The target is a DinB family protein from Bacillales.

Target sequence: MTHPALKMYNYHVWANGVIIDRLKELPKEIYHKEIQSGFSSVSKVLSHIYLTDYAWFDIISGKSMNDAMAFTNQLREHVETKSIEEMKKIFLDLAERNKALLKSQEDIEKLIVVDNPYAGLLETSISESVLHVVTHGSYHRGNIATMLRQMGHTSVMQDFGLYLYSK

Starting binder sequence: MEKVLKMAKELLGSPEVRSEIVKANLREIIRLIEEAKKASPERAEELEREAGIIIFYLRDEEDQDKIEKLKNAV

Computed backbone of the complex, before any changes:
Amino acid sequence: MTHPALKMYNYHVWANGVIIDRLKELPKEIYHKEIQSGFSSVSKVLSHIYLTDYAWFDIISGKSMNDAMAFTNQLREHVETKSIEEMKKIFLDLAERNKALLKSQEDIEKLIVVDNPYAGLLETSISESVLHVVTHGSYHRGNIATMLRQMGHTSVMQDFGLYLYSK
Amino acid sequence: MEKVLKMAKELLGSPEVRSEIVKANLREIIRLIEEAKKASPERAEELEREAGIIIFYLRDEEDQDKIEKLKNAV
Repeated sequence: MTHPALKMYNYHVWANGVIIDRLKELPKEIYHKEIQSGFSSVSKVLSHIYLTDYAWFDIISGKSMNDAMAFTNQLREHVETKSIEEMKKIFLDLAERNKALLKSQEDIEKLIVVDNPYAGLLETSISESVLHVVTHGSYHRGNIATMLRQMGHTSVMQDFGLYLYSK
Repeated sequence: MEKVLKMAKELLGSPEVRSEIVKANLREIIRLIEEAKKASPERAEELEREAGIIIFYLRDEEDQDKIEKLKNAV
């Protein structure tokens, strides 16, 4: 019934929700606290996930990568200053937008050409672009988990294998 | 690529860059861009693409925000 890329995207939305809900449970100062890690705060990592999701779905909708990245770069500082409660809201809005876009596609195996200003032209499918979003999110949620451990807090279980039990 | 070259050299000289993996990749980015300046147009394009791939896809658990800074220089 469900295309694997659509299932993986639903997982991605669920996993983002799970880690956001964990962050809401923690002391408020944890979300923006600067620490010595790859990104300097959890808020910068979560913002990076949000903005990358946003840009890639603009690309899937037909926008150039250059325009999509320019737009999200303009948003970056504003997104990074949001509270975790505000982030939950915009992640829900983004998920609704992105699911609607995927549902509107006649064939998510349709090929698109992405003109990456760094790496050049890439011919890929909409489904592969979605898998990139999902795997990118999983990598950075792992970074968040490690950052929480550095600050003395546990993260949450967010594996795709775990998600499969909820279906 | 001139802005990228300048930023890569600044980051390589910065005590805030701690990752040896990031430093090694900064040196490679610099090497590729400098070689591209001396190459035929076709070869220069290949070298600059190789540098761009490193800039865009590099991940590092110590200095990711410095990598993001370099991406913004492109």

All structures here are computer models, and the effects on binding are estimated from them and have not been tested by experiment.

The first step made Tyr57Asp/Glu68Met in the 74-residue binder, and predicted affinity decreased. The mutations put an acid in place of an aromatic ring in helix 3 and removed an acid from helix 4. Neither this variant nor the starting design could be placed reliably on the target, so contacts could not explain the difference. The start remained the reference, the best design so far.

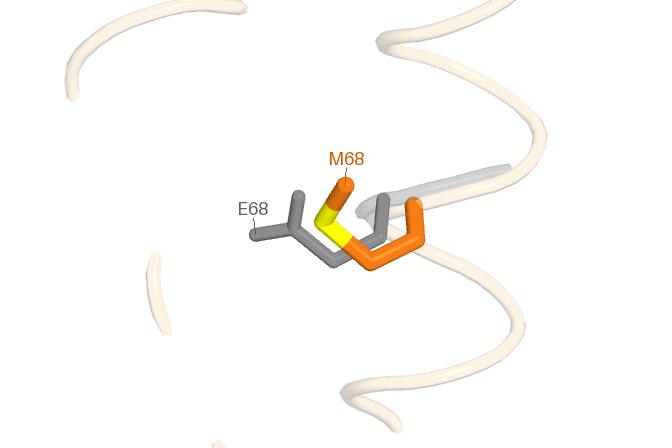
Glu68Met with the old binder laid onto the new pose, showing the old side chain in gray and the new in orange; target residues, blue in the close-ups, are too distant to appear here. In every panel, a dashed line is a polar contact in that particular model; the text goes by what most predictions agree on, which may be fewer bonds.

In step 2, Ile53Leu/Val74Ile sent computed binding down. Both mutations were conservative, reshaping a hydrophobic side chain in helix 3 and enlarging the one at the binder's C-terminus. The binding position stayed uncertain, and the pair was dropped.

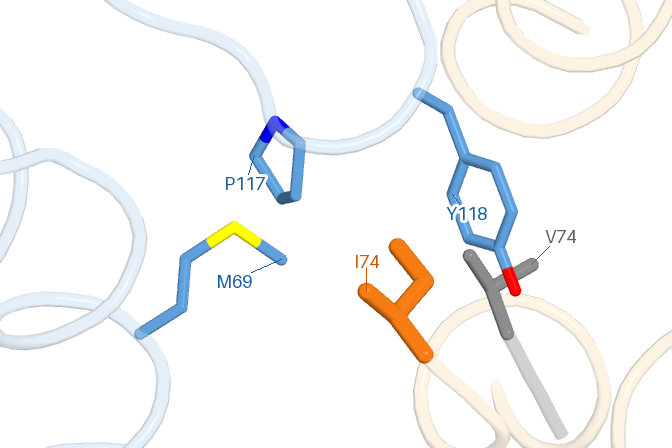
Val74Ile with the target's Met69, Pro117 and Tyr118.

With Tyr57Arg/Arg59Lys, step 3 was predicted to bind more weakly. Helix 3 gained a positive charge at position 57 and kept one at 59, but the model offered no trustworthy partner for either.

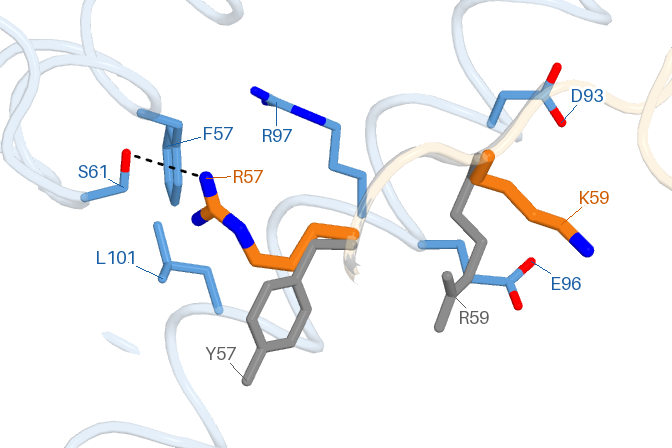
Tyr57Arg/Arg59Lys with the target's Phe57, Asp93, Glu96 and Arg97, the old binder laid onto the new pose.

Step 4, Arg59Tyr/Asp63Pro, was computed to be unfavorable. It traded a charge in helix 3 for a ring, and an acid in the following loop for proline, which restricts the backbone and has no amide hydrogen to donate. Without a dependable pose, the cause remained open.

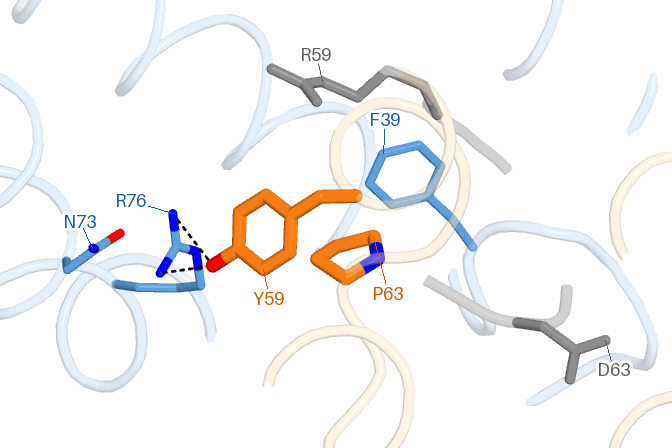
Arg59Tyr/Asp63Pro with the target's Phe39, Asn73 and Arg76, the old binder laid onto the new pose.

Step 5 combined Arg18Lys/Glu61Arg/Asp65Asn, and predicted binding was reduced. One basic residue replaced another in an early loop, while a charge reversal in helix 3 and a neutralized acid in helix 4 made the binder more positive. No clear docking arrangement emerged.

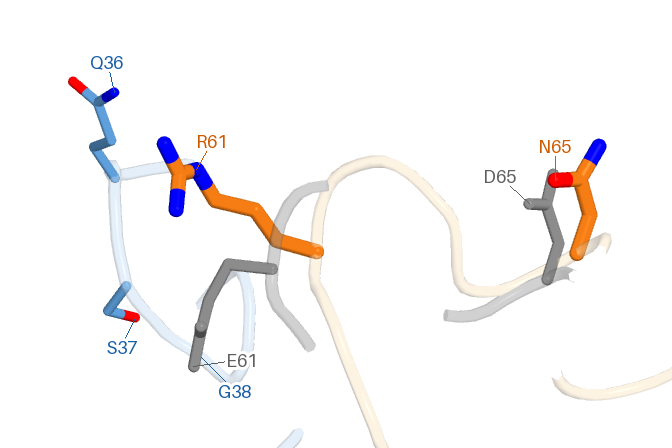
Glu61Arg/Asp65Asn with the target's Gln36, Ser37 and Gly38, the old binder laid onto the new pose.

For Arg49Ile/Arg59Asp in step 6, computed binding went down. These mutations moved the charge the opposite way, exchanging arginines in helix 3 for a hydrophobic residue and an acid. This did not settle the binder on the target either.

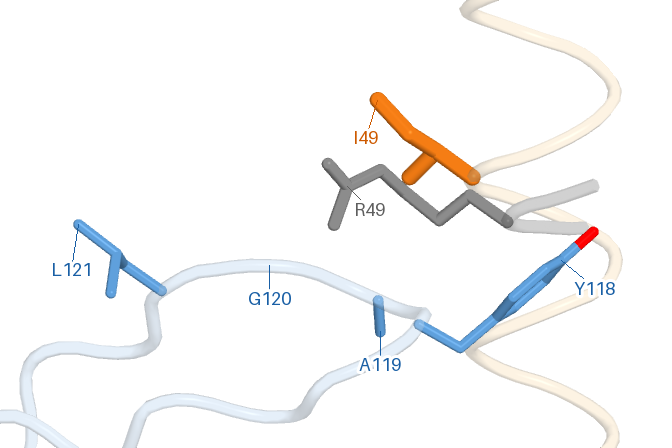
Arg49Ile with the target's Tyr118, Ala119, Gly120 and Leu121.

Phe56Met/Glu68Ser, in step 7, decreased predicted affinity. A flat ring in helix 3 became a flexible chain, and an acid in helix 4 became a small alcohol. The modeled complex was too uncertain to show whether either mattered at the interface.

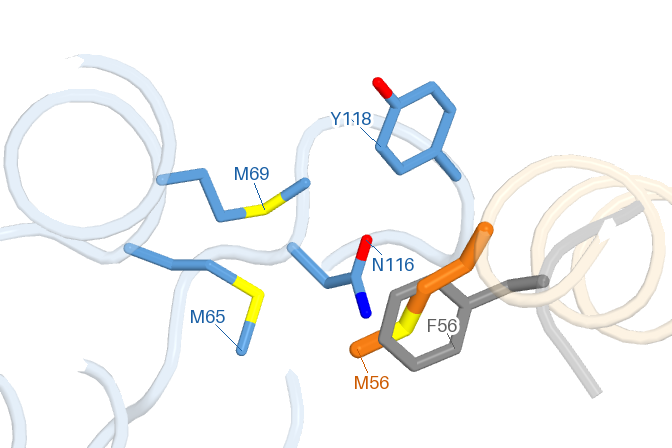
Phe56Met with the target's Met65, Met69, Asn116 and Tyr118.

Step 8 introduced Tyr57Val/Asp60Glu and was predicted to bind more weakly. Both mutations lay in helix 3, where one shrank a side chain and the other extended an acid by one carbon. The pose was again unresolved.

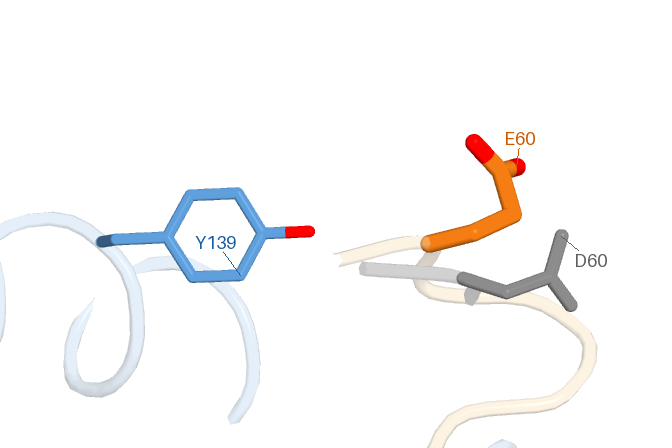
Asp60Glu with the target's Tyr139.

In step 9, Ile55Leu/Glu61Tyr was computed to be unfavorable. Helix 3 received an isomer of its isoleucine and an aromatic ring in place of a carboxylate, with no reliable contacts to account for the result.

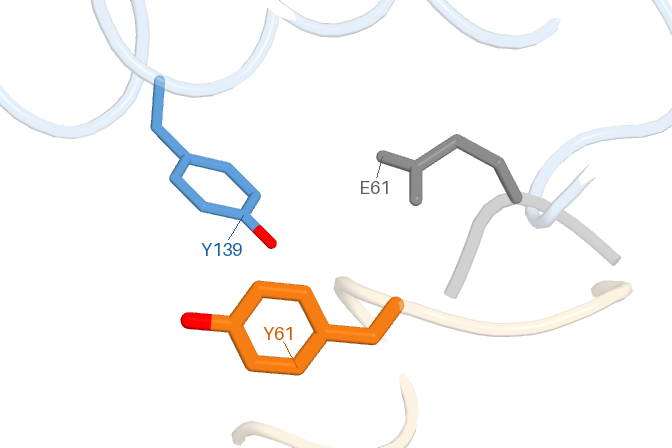
Glu61Tyr with the target's Tyr139, the old binder laid onto the new pose.

Step 10 made Glu62Asp/Gln64Tyr/Glu68Asn, which reduced predicted binding. It shortened an acid in the loop before helix 4, then added a ring and removed a charge within that helix. The binder's placement remained doubtful, and the starting design was still the reference.

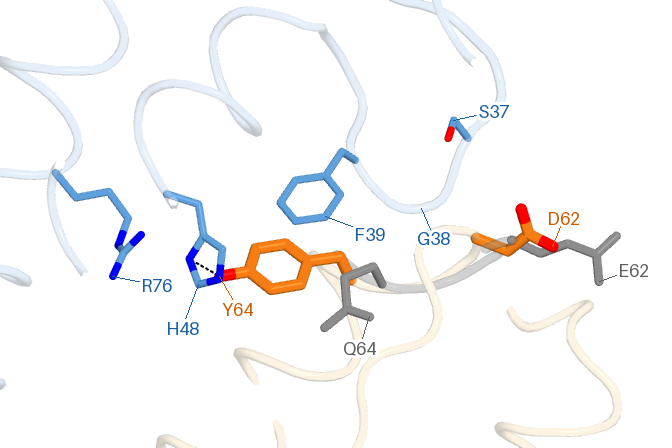
Glu62Asp/Gln64Tyr with the target's Ser37, Gly38, Phe39, His48 and Arg76.

With Arg18Lys/Gln64Lys/Lys71Leu in step 11, predicted affinity increased greatly. The binder now took up a well-defined position, with helix 4 against the target. Its Lys64 formed a hydrogen bond to the target's Asn73 and lay along Arg76, although this brought like charges close together. Further along the helix, Leu71 rested against the target's Tyr118 and also hydrogen-bonded to it through the backbone. The binder's Lys18, in its loop, made no lasting contact.

Leucine plausibly suited the tyrosine ring better than a charged lysine had, and Arg18Lys had already appeared in step 5 without rescuing that variant. This points toward helix 4, but no mutation was tested alone. All three were carried forward in the new reference.

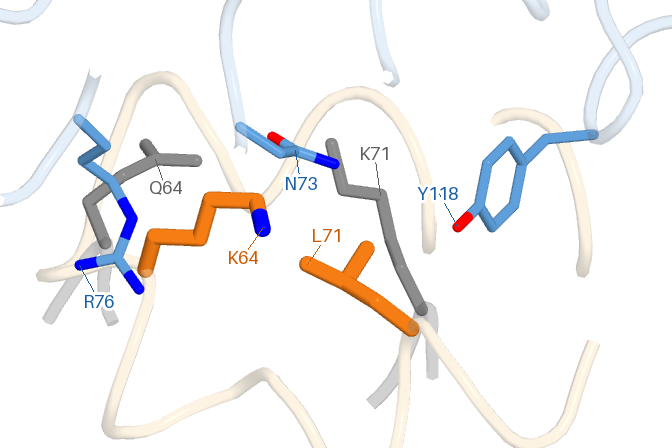
Gln64Lys/Lys71Leu with the target's Asn73, Arg76 and Tyr118, the old binder laid onto the new pose.

Step 12 tried Glu61Tyr/Asp63Ser, and computed binding fell sharply. In the reference, the binder's Glu61 in helix 3 had hydrogen-bonded to the target's Tyr139. Its replacement only grazed that residue, Gly38 and Phe39. The binder's Asp63 had nestled against the target's loop at Phe39 and Ser40, hydrogen-bonding to the backbone and side chain of Ser40 and forming a salt bridge with Lys44. Serine kept only the contact with Phe39.

A carboxylate can accept hydrogen bonds while pairing with a positive charge, a combination that serine cannot offer, and this probably contributed to the loss. The binder's Asp65 picked up a salt bridge to the target's Lys44, evidently without making up the difference. The reference stayed as it was.

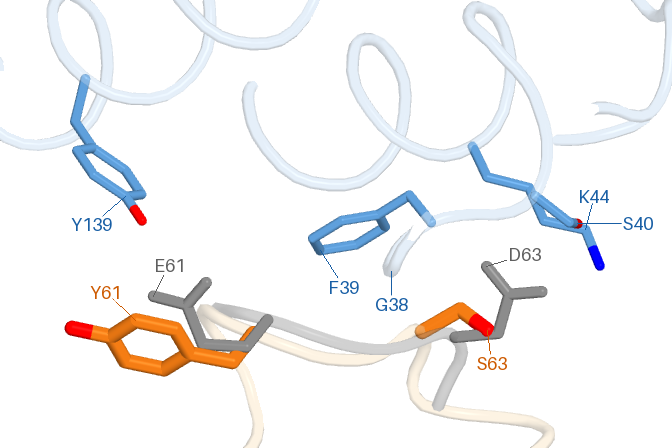
Glu61Tyr/Asp63Ser with the target's Gly38, Phe39, Ser40, Lys44 and Tyr139.

In step 13, Lys66Arg/Val74Tyr improved predicted binding. The binder's Lys66 in helix 4 had made no consistent contact, whereas arginine just reached the target's Ser37, Gly38 and Ser40. At the C-terminus, both valine and tyrosine lay against the target's Tyr118. An aromatic ring may have offered a broader surface to that residue than valine, or the isoleucine of step 2, but the contacts changed too little to say which mutation helped. Both joined the reference.

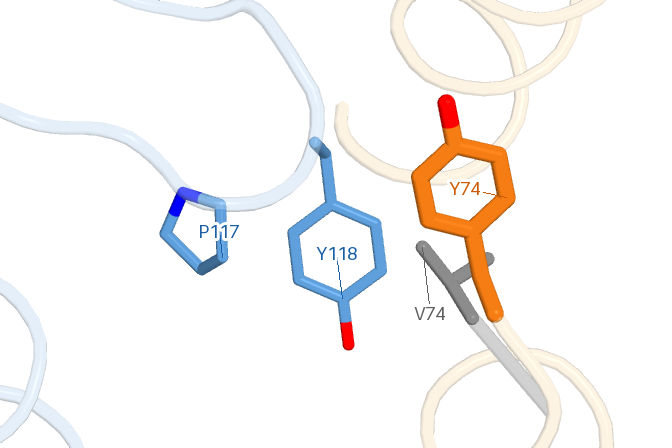
Val74Tyr with the target's Pro117 and Tyr118.

Glu61Gln/Glu62Ser/Leu71Gln, in step 14, was predicted to bind much more weakly. The contacts gave little explanation. The binder's Gln61 kept the hydrogen bond to the target's Tyr139, and Gln71 kept both the packing and the backbone hydrogen bond with Tyr118. In the binder's loop, Ser62 even gained a hydrogen bond to the backbone of the target's Gly38, which Glu62 had only brushed.

Elsewhere, the binder's Asp65 formed salt bridges with the target's Lys44 and Arg76, and its Arg66 bonded to the backbone of Ser37. Its Lys64 lost the hydrogen bond to the target's Asn73 but escaped the nearby charge of Arg76. Removing the acids may have been costly, as may setting a polar amide against a ring where leucine had been. The variant was dropped, a reminder that extra polar contacts need not mean higher predicted affinity.

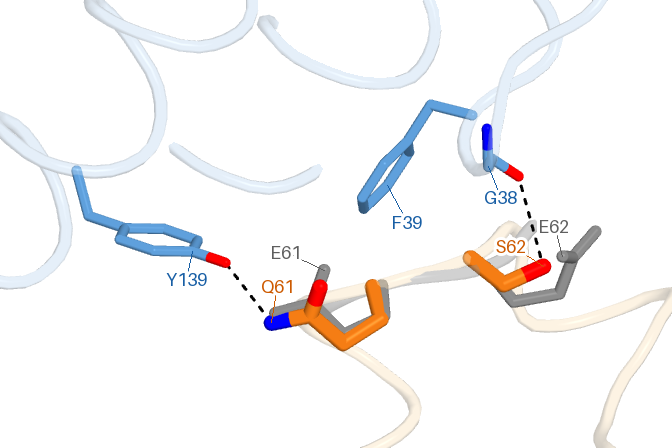
Glu61Gln/Glu62Ser with the target's Gly38, Phe39 and Tyr139.

Step 15, Glu62Asn/Asp63Arg, was computed to be strongly unfavorable. The binder no longer held a defined position on the target. Its Glu62 had made only glancing contact, but Asp63 had been engaged with the target's Phe39, Ser40 and Lys44. Arginine there would bring a long, positive side chain to a site that had held a short acid beside a lysine. That mismatch is the likelier cause, though both loop residues changed together, and neither mutation was kept.

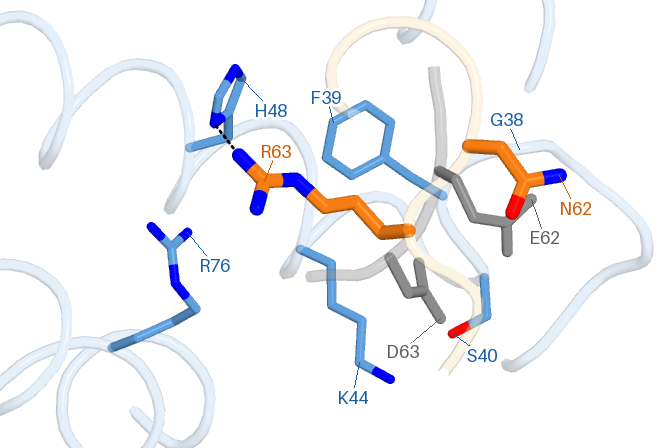
Glu62Asn/Asp63Arg with the target's Gly38, Phe39, Ser40, Lys44, His48 and Arg76.

For Tyr57Gly/Arg59Met in step 16, computed binding went up. Position 57 in helix 3 had no stable contact as either tyrosine or glycine. The binder's Arg59 had only skimmed the target's Phe39, His48 and Met69, while methionine settled against Met69. A flexible, nonpolar chain seems a good match for that neighbor. The lysine, tyrosine and aspartate tried earlier at 59 had lacked this combination, though they were tested with other mutations and without a reliable pose.

Nearby contacts shifted too. The binder's Glu62 now leaned on the target's Gly38, Asp63 formed a backbone-to-backbone hydrogen bond with the same glycine, and Arg66 bonded to the backbone of Ser37. The charge of the binder's Lys64 was no longer close to that of the target's Arg76. Either mutation could have allowed these adjustments, and the pair became part of the reference.

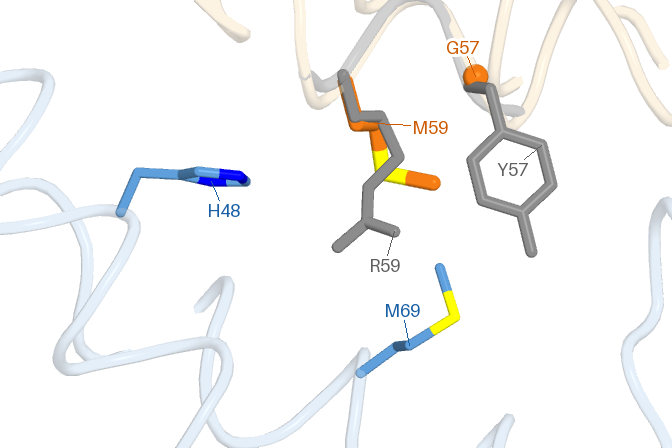
Tyr57Gly/Arg59Met with the target's His48 and Met69.

Step 17 made Lys18Arg/Ser19Thr/Asp63Gly, and predicted affinity decreased steeply. The model could no longer place the binder with confidence. In the reference, the binder's Lys18 had lain against the target's Gln36, and Ser19 had lightly touched Gly38. Both received similar residues, whereas glycine at 63 removed the whole side chain that had engaged the target's Ser40 and Lys44, and probably loosened the loop. Losing Asp63 is the most plausible explanation, although it was not isolated.

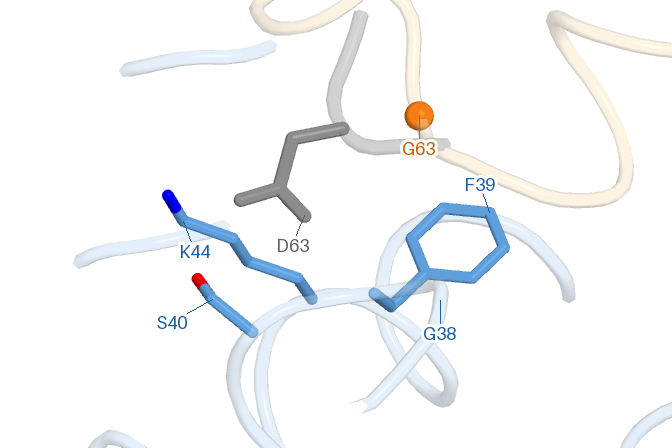
Asp63Gly with the target's Gly38, Phe39, Ser40 and Lys44.

The best design overall was the reference from step 16, carrying Arg18Lys/Tyr57Gly/Arg59Met/Gln64Lys/Lys66Arg/Lys71Leu/Val74Tyr. It was predicted to bind far more tightly than the start, with a confidently modeled interface.

Final binder sequence: MEKVLKMAKELLGSPEVKSEIVKANLREIIRLIEEAKKASPERAEELEREAGIIIFGLMDEEDKDRIEKLLNAY

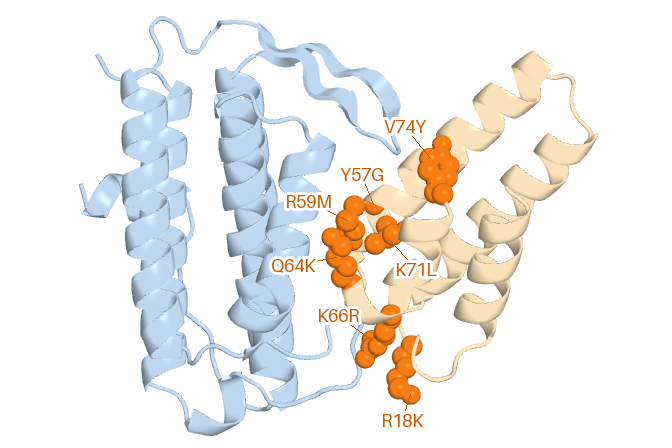
The final complex, with the target in pale blue, the binder in pale orange and the side chains that differ from the start as orange spheres.

The predictions favor a short acid at binder position 63, where it can meet the target's Gly38 to Ser40 loop and pair with Lys44. Every variant that replaced Asp63, whether with proline, serine, arginine or glycine, had lower computed binding, though each carried other mutations. Acids also served the surrounding surface. The binder's Asp60 hydrogen-bonded to the target's His48, His136 and His140, and Glu61 to Tyr139. Its Asp65 and Glu68 formed salt bridges with the target's Arg76, although Asp65 also sat near the like charge of Glu80. The binder's Arg66 supplied hydrogen bonds to the target's backbone at Ser37 and Gly38, while Lys64 lay along Arg76.

The models also favor nonpolar and aromatic side chains around the target's Tyr118 and Met69. The binder's Ile55, Phe56, Leu71 and Tyr74 gathered around Tyr118, with Arg49 bonding to its backbone and Ile53 covering the neighboring Ala119. The binder's Phe56 and Met59 lay against Met69. Several of these roles rest on the final model rather than on individual tests. On this evidence, the changes to avoid are stripping acids from binder positions 61 to 63, placing a positive charge at 63, and putting a polar or charged side chain at 71.